The starting design is an antibody Fv, a paired heavy and light variable domain, that sits against a mostly loop-built surface of an archaeal FAS1 domain-containing protein.

Target sequence: MENIKMLNIIEVTSKEGGFSTLLKAAKVAGLVDTLSNDGPFTLFAPTDDAFSKIPSETLKELLNEPEKLKKILEFHVVKGKIMTSAAKDMTEPMEVETLNGKKLKLDPFKHLINDEAQFVKPDVEADNGVIHIIDTVLMPS

Starting design: VH: QVQLQQSGGGSVKPGGSLKLSCSASGFTFSKYEMSWVRQTPEKRLEWVASMTSKGYTSYPDTVKGRFTISRDTVKNIVYLQMSSLRSEDTAMYYCVRREYPDYYWGQGTTVTVSS VL: DVLLTQTPLSLPVSLGEQASISCRSSQSLYLYFGINVLEWYLQKPGQSPKLLIYKASDRASGVPDRFSGSGSGTDFTLKISRVEAEDLGIYYCFQNLGGRPTFGGGTKLEIK

In silico complex, binder last:
Amino acid sequence: MENIKMLNIIEVTSKEGGFSTLLKAAKVAGLVDTLSNDGPFTLFAPTDDAFSKIPSETLKELLNEPEKLKKILEFHVVKGKIMTSAAKDMTEPMEVETLNGKKLKLDPFKHLINDEAQFVKPDVEADNGVIHIIDTVLMPS
Amino acid sequence: QVQLQQSGGGSVKPGGSLKLSCSASGFTFSKYEMSWVRQTPEKRLEWVASMTSKGYTSYPDTVKGRFTISRDTVKNIVYLQMSSLRSEDTAMYYCVRREYPDYYWGQGTTVTVSS
Amino acid sequence: DVLLTQTPLSLPVSLGEQASISCRSSQSLYLYFGINVLEWYLQKPGQSPKLLIYKASDRASGVPDRFSGSGSGTDFTLKISRVEAEDLGIYYCFQNLGGRPTFGGGTKLEIK
């Protein structure tokens, strides 16, 4: 192979494995093209284990409600590339606006996102941003 | 200025109950995590309850199921309901608002559990 | 939950001497953010604890430079270069990973 293509967020997420529910949800919500081609983004990517914490009937309902699902998934996406190294100079938790329009709280002093999720594996770089793998699905309040 | 004024302490027998109160002023009460930390007679500090601004509660195993944190956002009061009290629960109880990197601490209230 | 072990439990000193207090964590406090989320507090007699050091080595506002923190991961040290009478009390290390805080057992700094 003479050329090595940098992978976008969708391709990196697929290659990491364990994100079958997230990728299905992104397709149902119509976000695949956005996450593949636009950016730069920071994606907080829940694992399949994170999704298993949601009652299965609730998850089935969400997968049949594309507009509601899109709002939930957009709550996991922030414009710009936010690496964990940004915490070095922080003196307090930071709020960032998501594609949903609502804000996430990033708290490196507790290792928590939105007071509910912890990192599984942060700083997974992609062509069009960065992925932070998390253990809990973030719910907009 | 931040002020945390505590009340509700006292003496009880094992198995008894008490409800501690902490009146908060000088900040946007609903925006902050509130916690209870106790100091034993041996001067050990132990966290016993937290409630985040989103209403999530957490407890260490030593008090889980016996202690409940709650808040009244109209009156700006945080409570600690303590049940099934044991002698090892004897301590000075502090109401705490955490603002990283510092805590704002109430004045403390003493709870004594003895027969 | 994270266990913090402090040594010594009691530290008698003469005024003007150096004091050194150790805190060991059962798990690393240096995870993904390039910071050590370890704090040091001083509780003077009759007072609530007050922050001295955060991020393992950063002094809180108004804390004299005779206080210094060091260490990384699981092993941390607080040093007082020249102990003054106002420094006497009980020192605690502290962590709050996952929103489940724990304290070290405390070190009483007292006059010899």

Every structure and outcome here is a computed prediction, and nothing has been measured in an assay. Residues are numbered sequentially along each chain, without an antibody numbering scheme.

The first binding loop of the light chain supplies much of the contact. Its Leu31, Tyr32 and Phe33 gather around target His111, while its Ile35 and Val37 join heavy Tyr100 against target Phe109. Target Lys110 forms a salt bridge with heavy Glu33 and a backbone-to-backbone hydrogen bond with light Gly98. Each step mutates the parent sequence, meaning the best design so far, and is judged against it.

## Step 1: Light 31 and 33

Can you tell me what aspartate in place of light Leu31, with leucine in place of light Phe33, does to affinity? It sharply lowers predicted affinity.

In the parent sequence both residues touch target His111, and the phenylalanine also reaches target Thr84, Ala87, Pro108 and Phe119. The variant has no reliable pose. Adding a charge and removing a ring could each disturb this cluster, and neither mutation is kept.

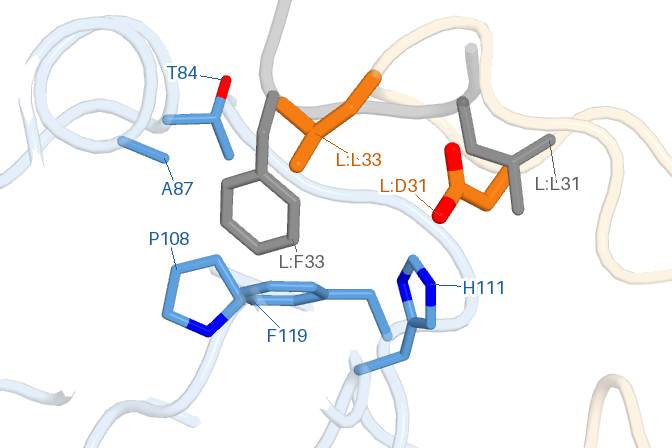
Leucine in place of light Phe33 and aspartate in place of light Leu31 near target His111 and Phe119, with old side chains gray, new ones orange and target residues blue. Here and below, any dashes link polar atoms that lie close in one sampled model; the text counts only contacts that most of the models share.

## Step 2: Heavy 33, light 31 and 97

Is tryptophan in place of heavy Glu33, with asparagine in place of light Leu31 and tyrosine in place of light Leu97, an upgrade? Yes, a predicted upgrade.

The tryptophan gives up a salt bridge to lie against target Lys110, Leu112 and Asp115, hydrogen bonding to the last, while heavy Glu99 takes over the pairing with that lysine. Light Asn31 still touches target His111 and adds a hydrogen bond to the backbone of target Pro108. Light Tyr97 presses against and hydrogen bonds to target His111, which the leucine only grazed.

Light Ile35 also gains target Pro108, though heavy Thr52 loses target Asp115 and light Phe33 loses target Thr84. No single mutation can claim the credit, and all three enter the parent sequence.

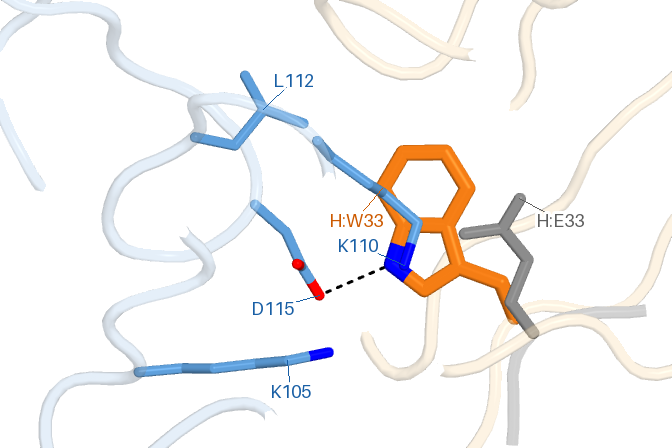
Tryptophan in place of heavy Glu33, beside target Lys110, Leu112 and Asp115.

## Step 3: Heavy 100, light 97

Does leucine in place of both heavy Tyr100 and light Tyr97 undermine what the parent sequence does well? Yes, it weakens predicted binding.

Heavy Leu100 still meets target Phe109, and light Phe33 regains target Thr84. Light Leu97 touches target His111 but cannot hydrogen bond through its side chain. That missing bond, or the loss of a ring beside target Phe109, may be the cost. Both tyrosines stay.

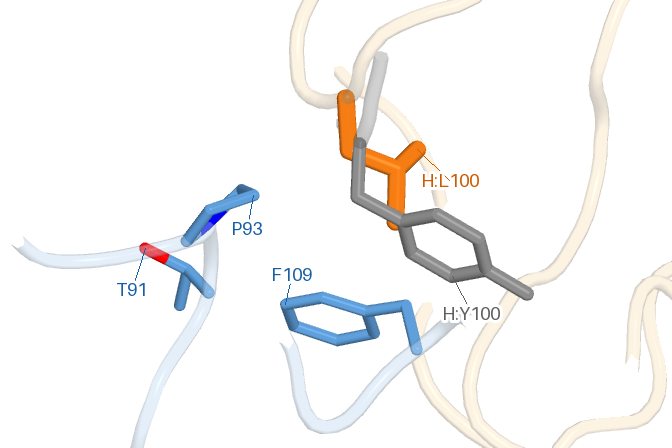
Leucine in place of heavy Tyr100, near target Thr91, Pro93 and Phe109.

## Step 4: Heavy 99 and 100, light 99

What happens to affinity with arginine in place of heavy Glu99, isoleucine in place of heavy Tyr100 and tryptophan in place of light Gly99? It is predicted to fall steeply.

Heavy Glu99 pairs with target Lys105 and Lys110, despite lying near target Asp107, so arginine could turn attraction into repulsion. The other mutations remove a ring from beside target Phe109 and add bulk near target Leu112. Without a dependable pose these remain suspicions, and the set is dropped.

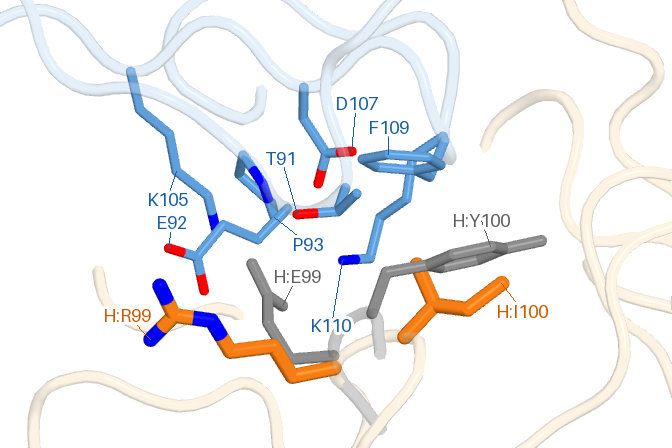
Arginine in place of heavy Glu99 and isoleucine in place of heavy Tyr100, laid onto the earlier pose near target Lys105, Phe109 and Lys110.

## Step 5: Light 37 and 98

Is phenylalanine in place of light Val37, with leucine in place of light Gly98, an upgrade? No, a large predicted downgrade.

The valine rests on target Phe109, and the glycine bonds to the backbone of target Lys110. Larger residues might crowd either site, but the variant cannot be placed with confidence. The parent sequence stands.

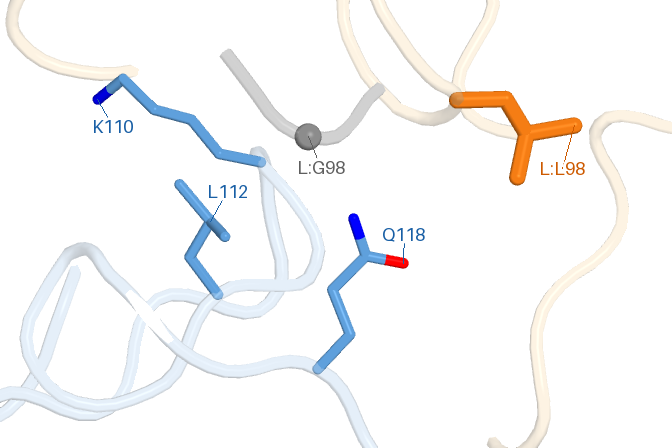
Leucine in place of light Gly98, laid onto the earlier pose near target Lys110, Leu112 and Gln118.

## Step 6: Light 98

Does leucine in place of light Gly98, on its own, undermine the parent sequence? Yes, severely, in the prediction.

This mutation is enough to leave no trustworthy pose, and it is discarded. Glycine lets backbones approach closely and adopts angles that other residues resist. The hydrogen bond to target Lys110 plausibly depends on one of those properties.

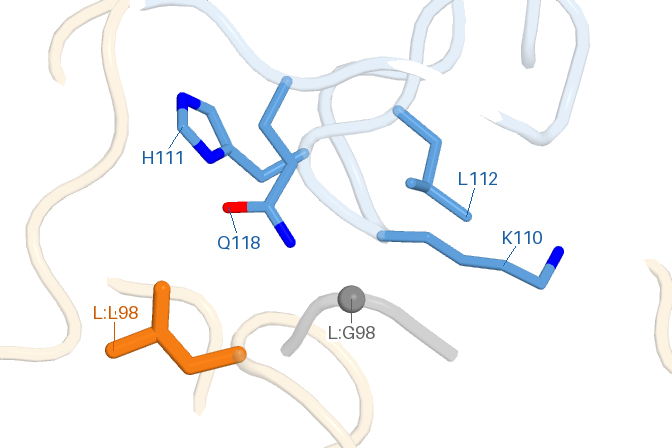
Leucine in place of light Gly98, overlaid on the earlier pose beside target Lys110, His111 and Leu112.

## Step 7: Light 97

Can you tell me what asparagine in place of light Tyr97 does to affinity? It raises predicted affinity.

The tyrosine's contacts with target His111 give way to a hydrogen bond with target Gln118. Nearby, light Tyr32 gains target Val120 and light Phe33 gains target Asp107. A compact polar side chain may let these neighbors settle while still offering a hydrogen bond, which leucine cannot. The asparagine is carried forward.

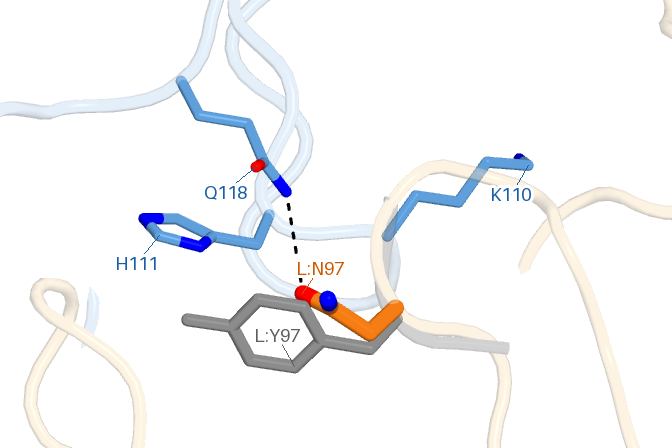
Asparagine in place of light Tyr97, with target Lys110, His111 and Gln118.

## Step 8: Light 32

Is arginine in place of light Tyr32 an upgrade? No, it is computed to be a major downgrade.

The tyrosine lies against target His111, Phe119, Val120 and Pro122 and hydrogen bonds to the valine's backbone. A long, charged side chain probably suits this largely nonpolar patch poorly, though no reliable pose shows how. The mutation is left behind.

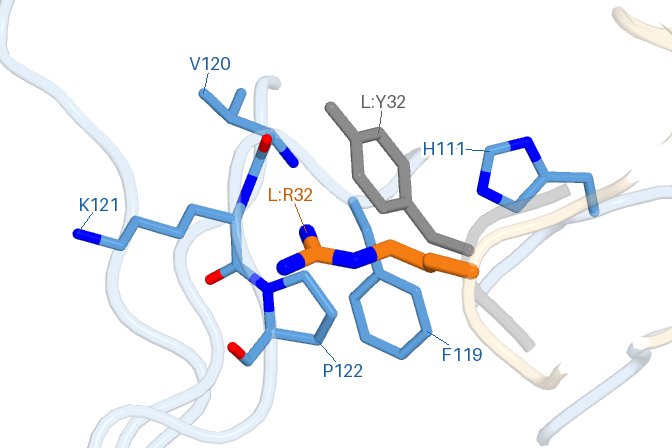
Arginine in place of light Tyr32, laid onto the earlier pose near target His111, Phe119, Val120 and Pro122.

## Step 9: Heavy 54, light 33

Does glycine in place of heavy Lys54, with isoleucine in place of light Phe33, undercut the parent sequence? Yes, modelled binding is far worse.

The lysine forms a salt bridge with target Glu116, and the phenylalanine nestles among target Ala87, Asp107, Pro108, His111 and Phe119. Either loss could matter, and the variant's placement is too uncertain to separate them. Neither mutation is kept.

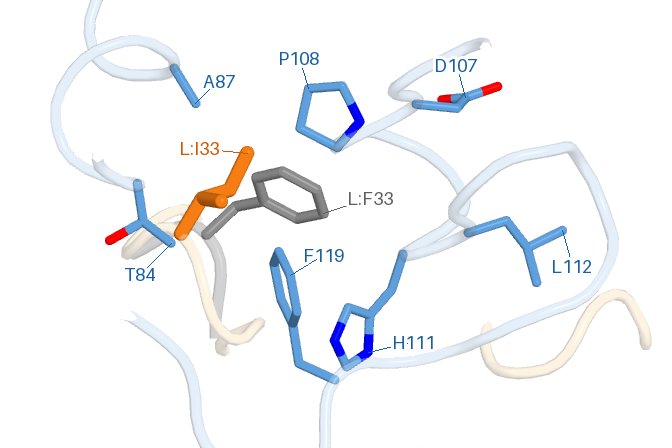
Isoleucine in place of light Phe33, laid onto the earlier pose among target Ala87, Pro108, His111 and Phe119.

## Step 10: Heavy 33, light 33 and 98

What does tyrosine in place of each of heavy Trp33, light Phe33 and light Gly98 do to affinity? It greatly lowers expected affinity.

No convincing pose emerges. The set alters the ring that bonds to target Asp115, adds a hydroxyl near target Pro108 and puts bulk beside the backbone of target Lys110. Step 6 makes the glycine a suspect without clearing the others. The parent sequence is unchanged.

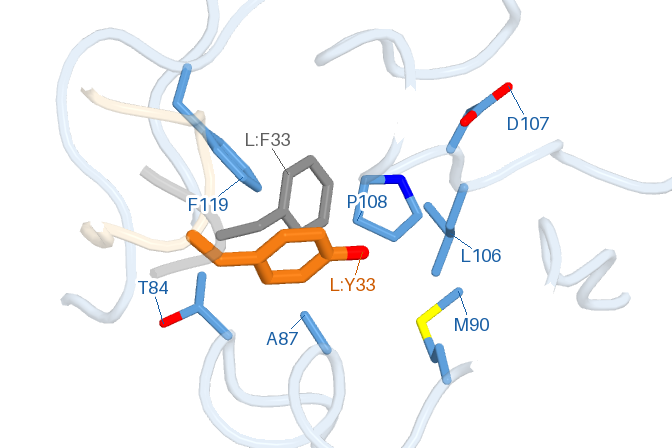
Tyrosine in place of light Phe33, among target Ala87, Met90, Pro108 and Phe119.

## Step 11: Light 98

Is leucine in place of light Gly98 an upgrade now that its neighbor is light Asn97? No, it remains a large predicted downgrade.

Again there is no dependable pose. The backbone bond to target Lys110 seems to favor glycine with either neighbor, and the glycine stays.

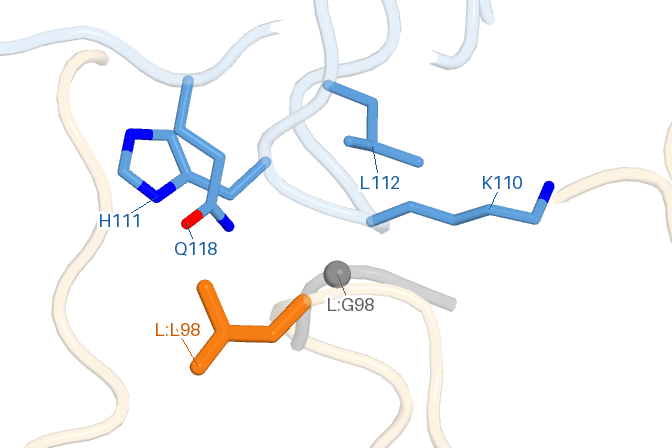
Leucine in place of light Gly98, set onto the earlier pose near target Lys110, His111 and Gln118.

## Step 12: Light 33

Does alanine in place of light Phe33 undermine what the parent sequence does well? Yes, predicted binding suffers greatly.

Where the ring fits against target Ala87, Asp107, Pro108, His111 and Phe119, alanine merely brushes target Thr84, Ala87 and Lys88. Light Tyr32 also loses its hold on target His111 and Val120, backbone hydrogen bond included. The ring apparently both fills this site and steadies its neighbor, and it is retained.

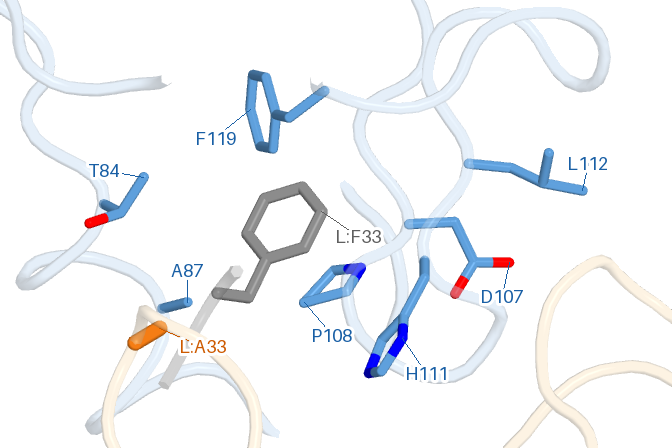
Alanine in place of light Phe33, with target Ala87, Pro108, His111 and Phe119.

## Step 13: Light 33, 54 and 98

Can you tell me how affinity responds to serine in place of light Phe33, aspartate in place of light Tyr54 and asparagine in place of light Gly98? Computed affinity drops sharply.

The framework tyrosine only skims target Thr91 and Phe109. Losing the ring beside target Pro108, or the glycine beside target Lys110, is a likelier cause, although no reliable pose confirms it. All three mutations are discarded.

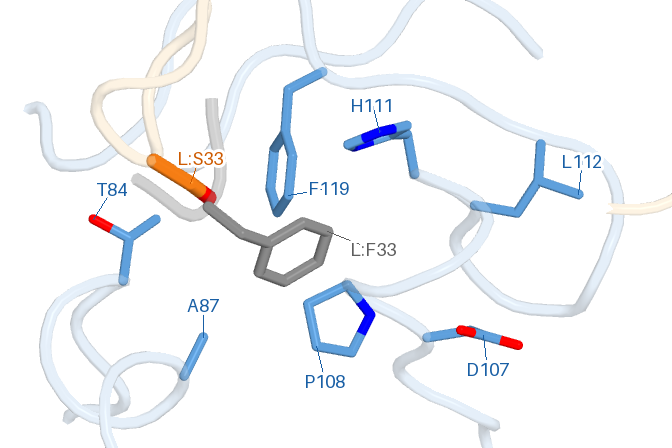
Serine in place of light Phe33, near target Asp107, Pro108, His111 and Phe119.

## Step 14: Light 33 and 96

Is isoleucine in place of light Phe33, with arginine in place of light Asn96, an upgrade? No, a steep downgrade by prediction.

Branched isoleucine may not reproduce the flat ring's fit against target Pro108 and His111. The asparagine hardly reaches target Phe109 and Lys110, but arginine could bring like charge near that lysine. The pose is unresolved, so the cause stays open and the parent sequence stands.

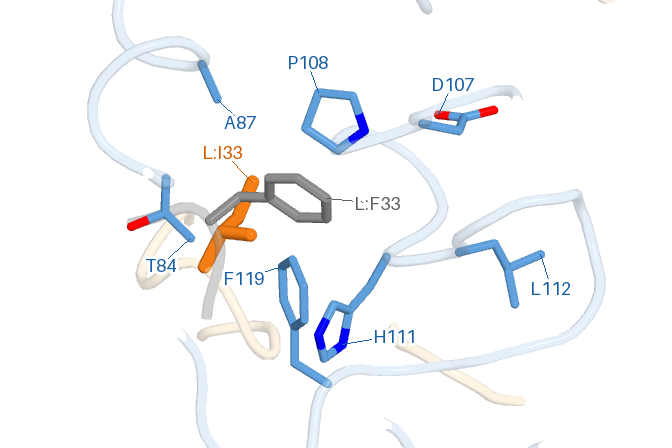
Isoleucine in place of light Phe33, overlaid on the earlier pose beside target Pro108, His111 and Phe119.

## Step 15: Heavy 100, light 32

Does phenylalanine in place of heavy Tyr100, with threonine in place of light Tyr32, undermine what the parent sequence does well? No, it builds on it, improving predicted binding.

Heavy Phe100 keeps a ring on target Phe109 and adds target Thr91. Light Thr32 gives up target Val120 and Pro122 but stays against target His111 and Phe119, with hydrogen bonding to the histidine that includes a backbone bond.

Elsewhere, light Ile35 gains target Ala87, light Tyr54 settles on target Thr91, and light Asn97 bonds to target His111. Richer bonding around the histidine may explain the gain, though neither mutation is tested alone. Both are kept.

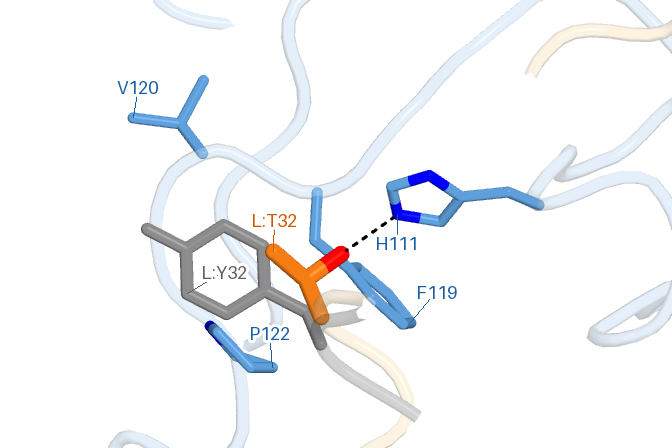
Threonine in place of light Tyr32, with target His111, Phe119, Val120 and Pro122.

## What the predictions favor

The best design comes from step 15 and is predicted to bind far better than the start. It carries heavy Trp33 and Phe100 with light Asn31, Thr32 and Asn97.

Final design: VH: QVQLQQSGGGSVKPGGSLKLSCSASGFTFSKYWMSWVRQTPEKRLEWVASMTSKGYTSYPDTVKGRFTISRDTVKNIVYLQMSSLRSEDTAMYYCVRREFPDYYWGQGTTVTVSS VL: DVLLTQTPLSLPVSLGEQASISCRSSQSLYNTFGINVLEWYLQKPGQSPKLLIYKASDRASGVPDRFSGSGSGTDFTLKISRVEAEDLGIYYCFQNNGGRPTFGGGTKLEIK

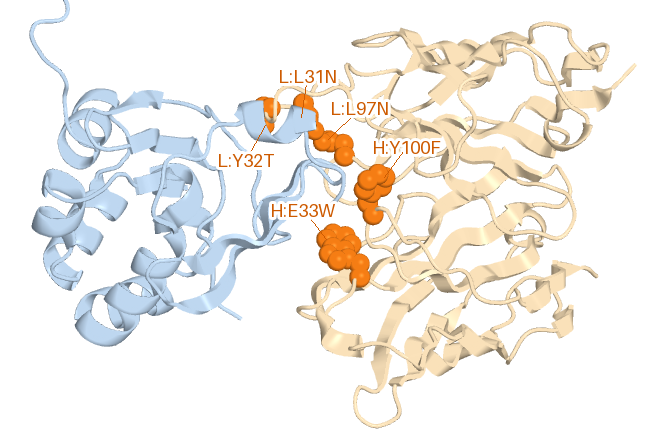
The whole final complex, with the target pale blue, the binder pale orange and side chains that differ from the start as orange spheres.

The predictions favor a binder that surrounds the target stretch from Pro108 to Leu112. Single mutations give the clearest evidence: phenylalanine at light 33 to fill the site beside target Pro108, glycine at light 98 to meet the backbone of target Lys110, and a compact hydrogen bonding residue at light 97.

Combined mutations suggest small, neutral polar residues at light 31 and 32 around target His111, tryptophan at heavy 33 against target Leu112 and Asp115, and an aromatic ring at heavy 100 on target Phe109. The modelled contacts also support an acid at heavy 99 facing target Lys105 and Lys110, and a base at heavy 54 facing target Glu116.

The predictions disfavor losing the ring at light 33, adding bulk at light 98 and placing arginine at light 32.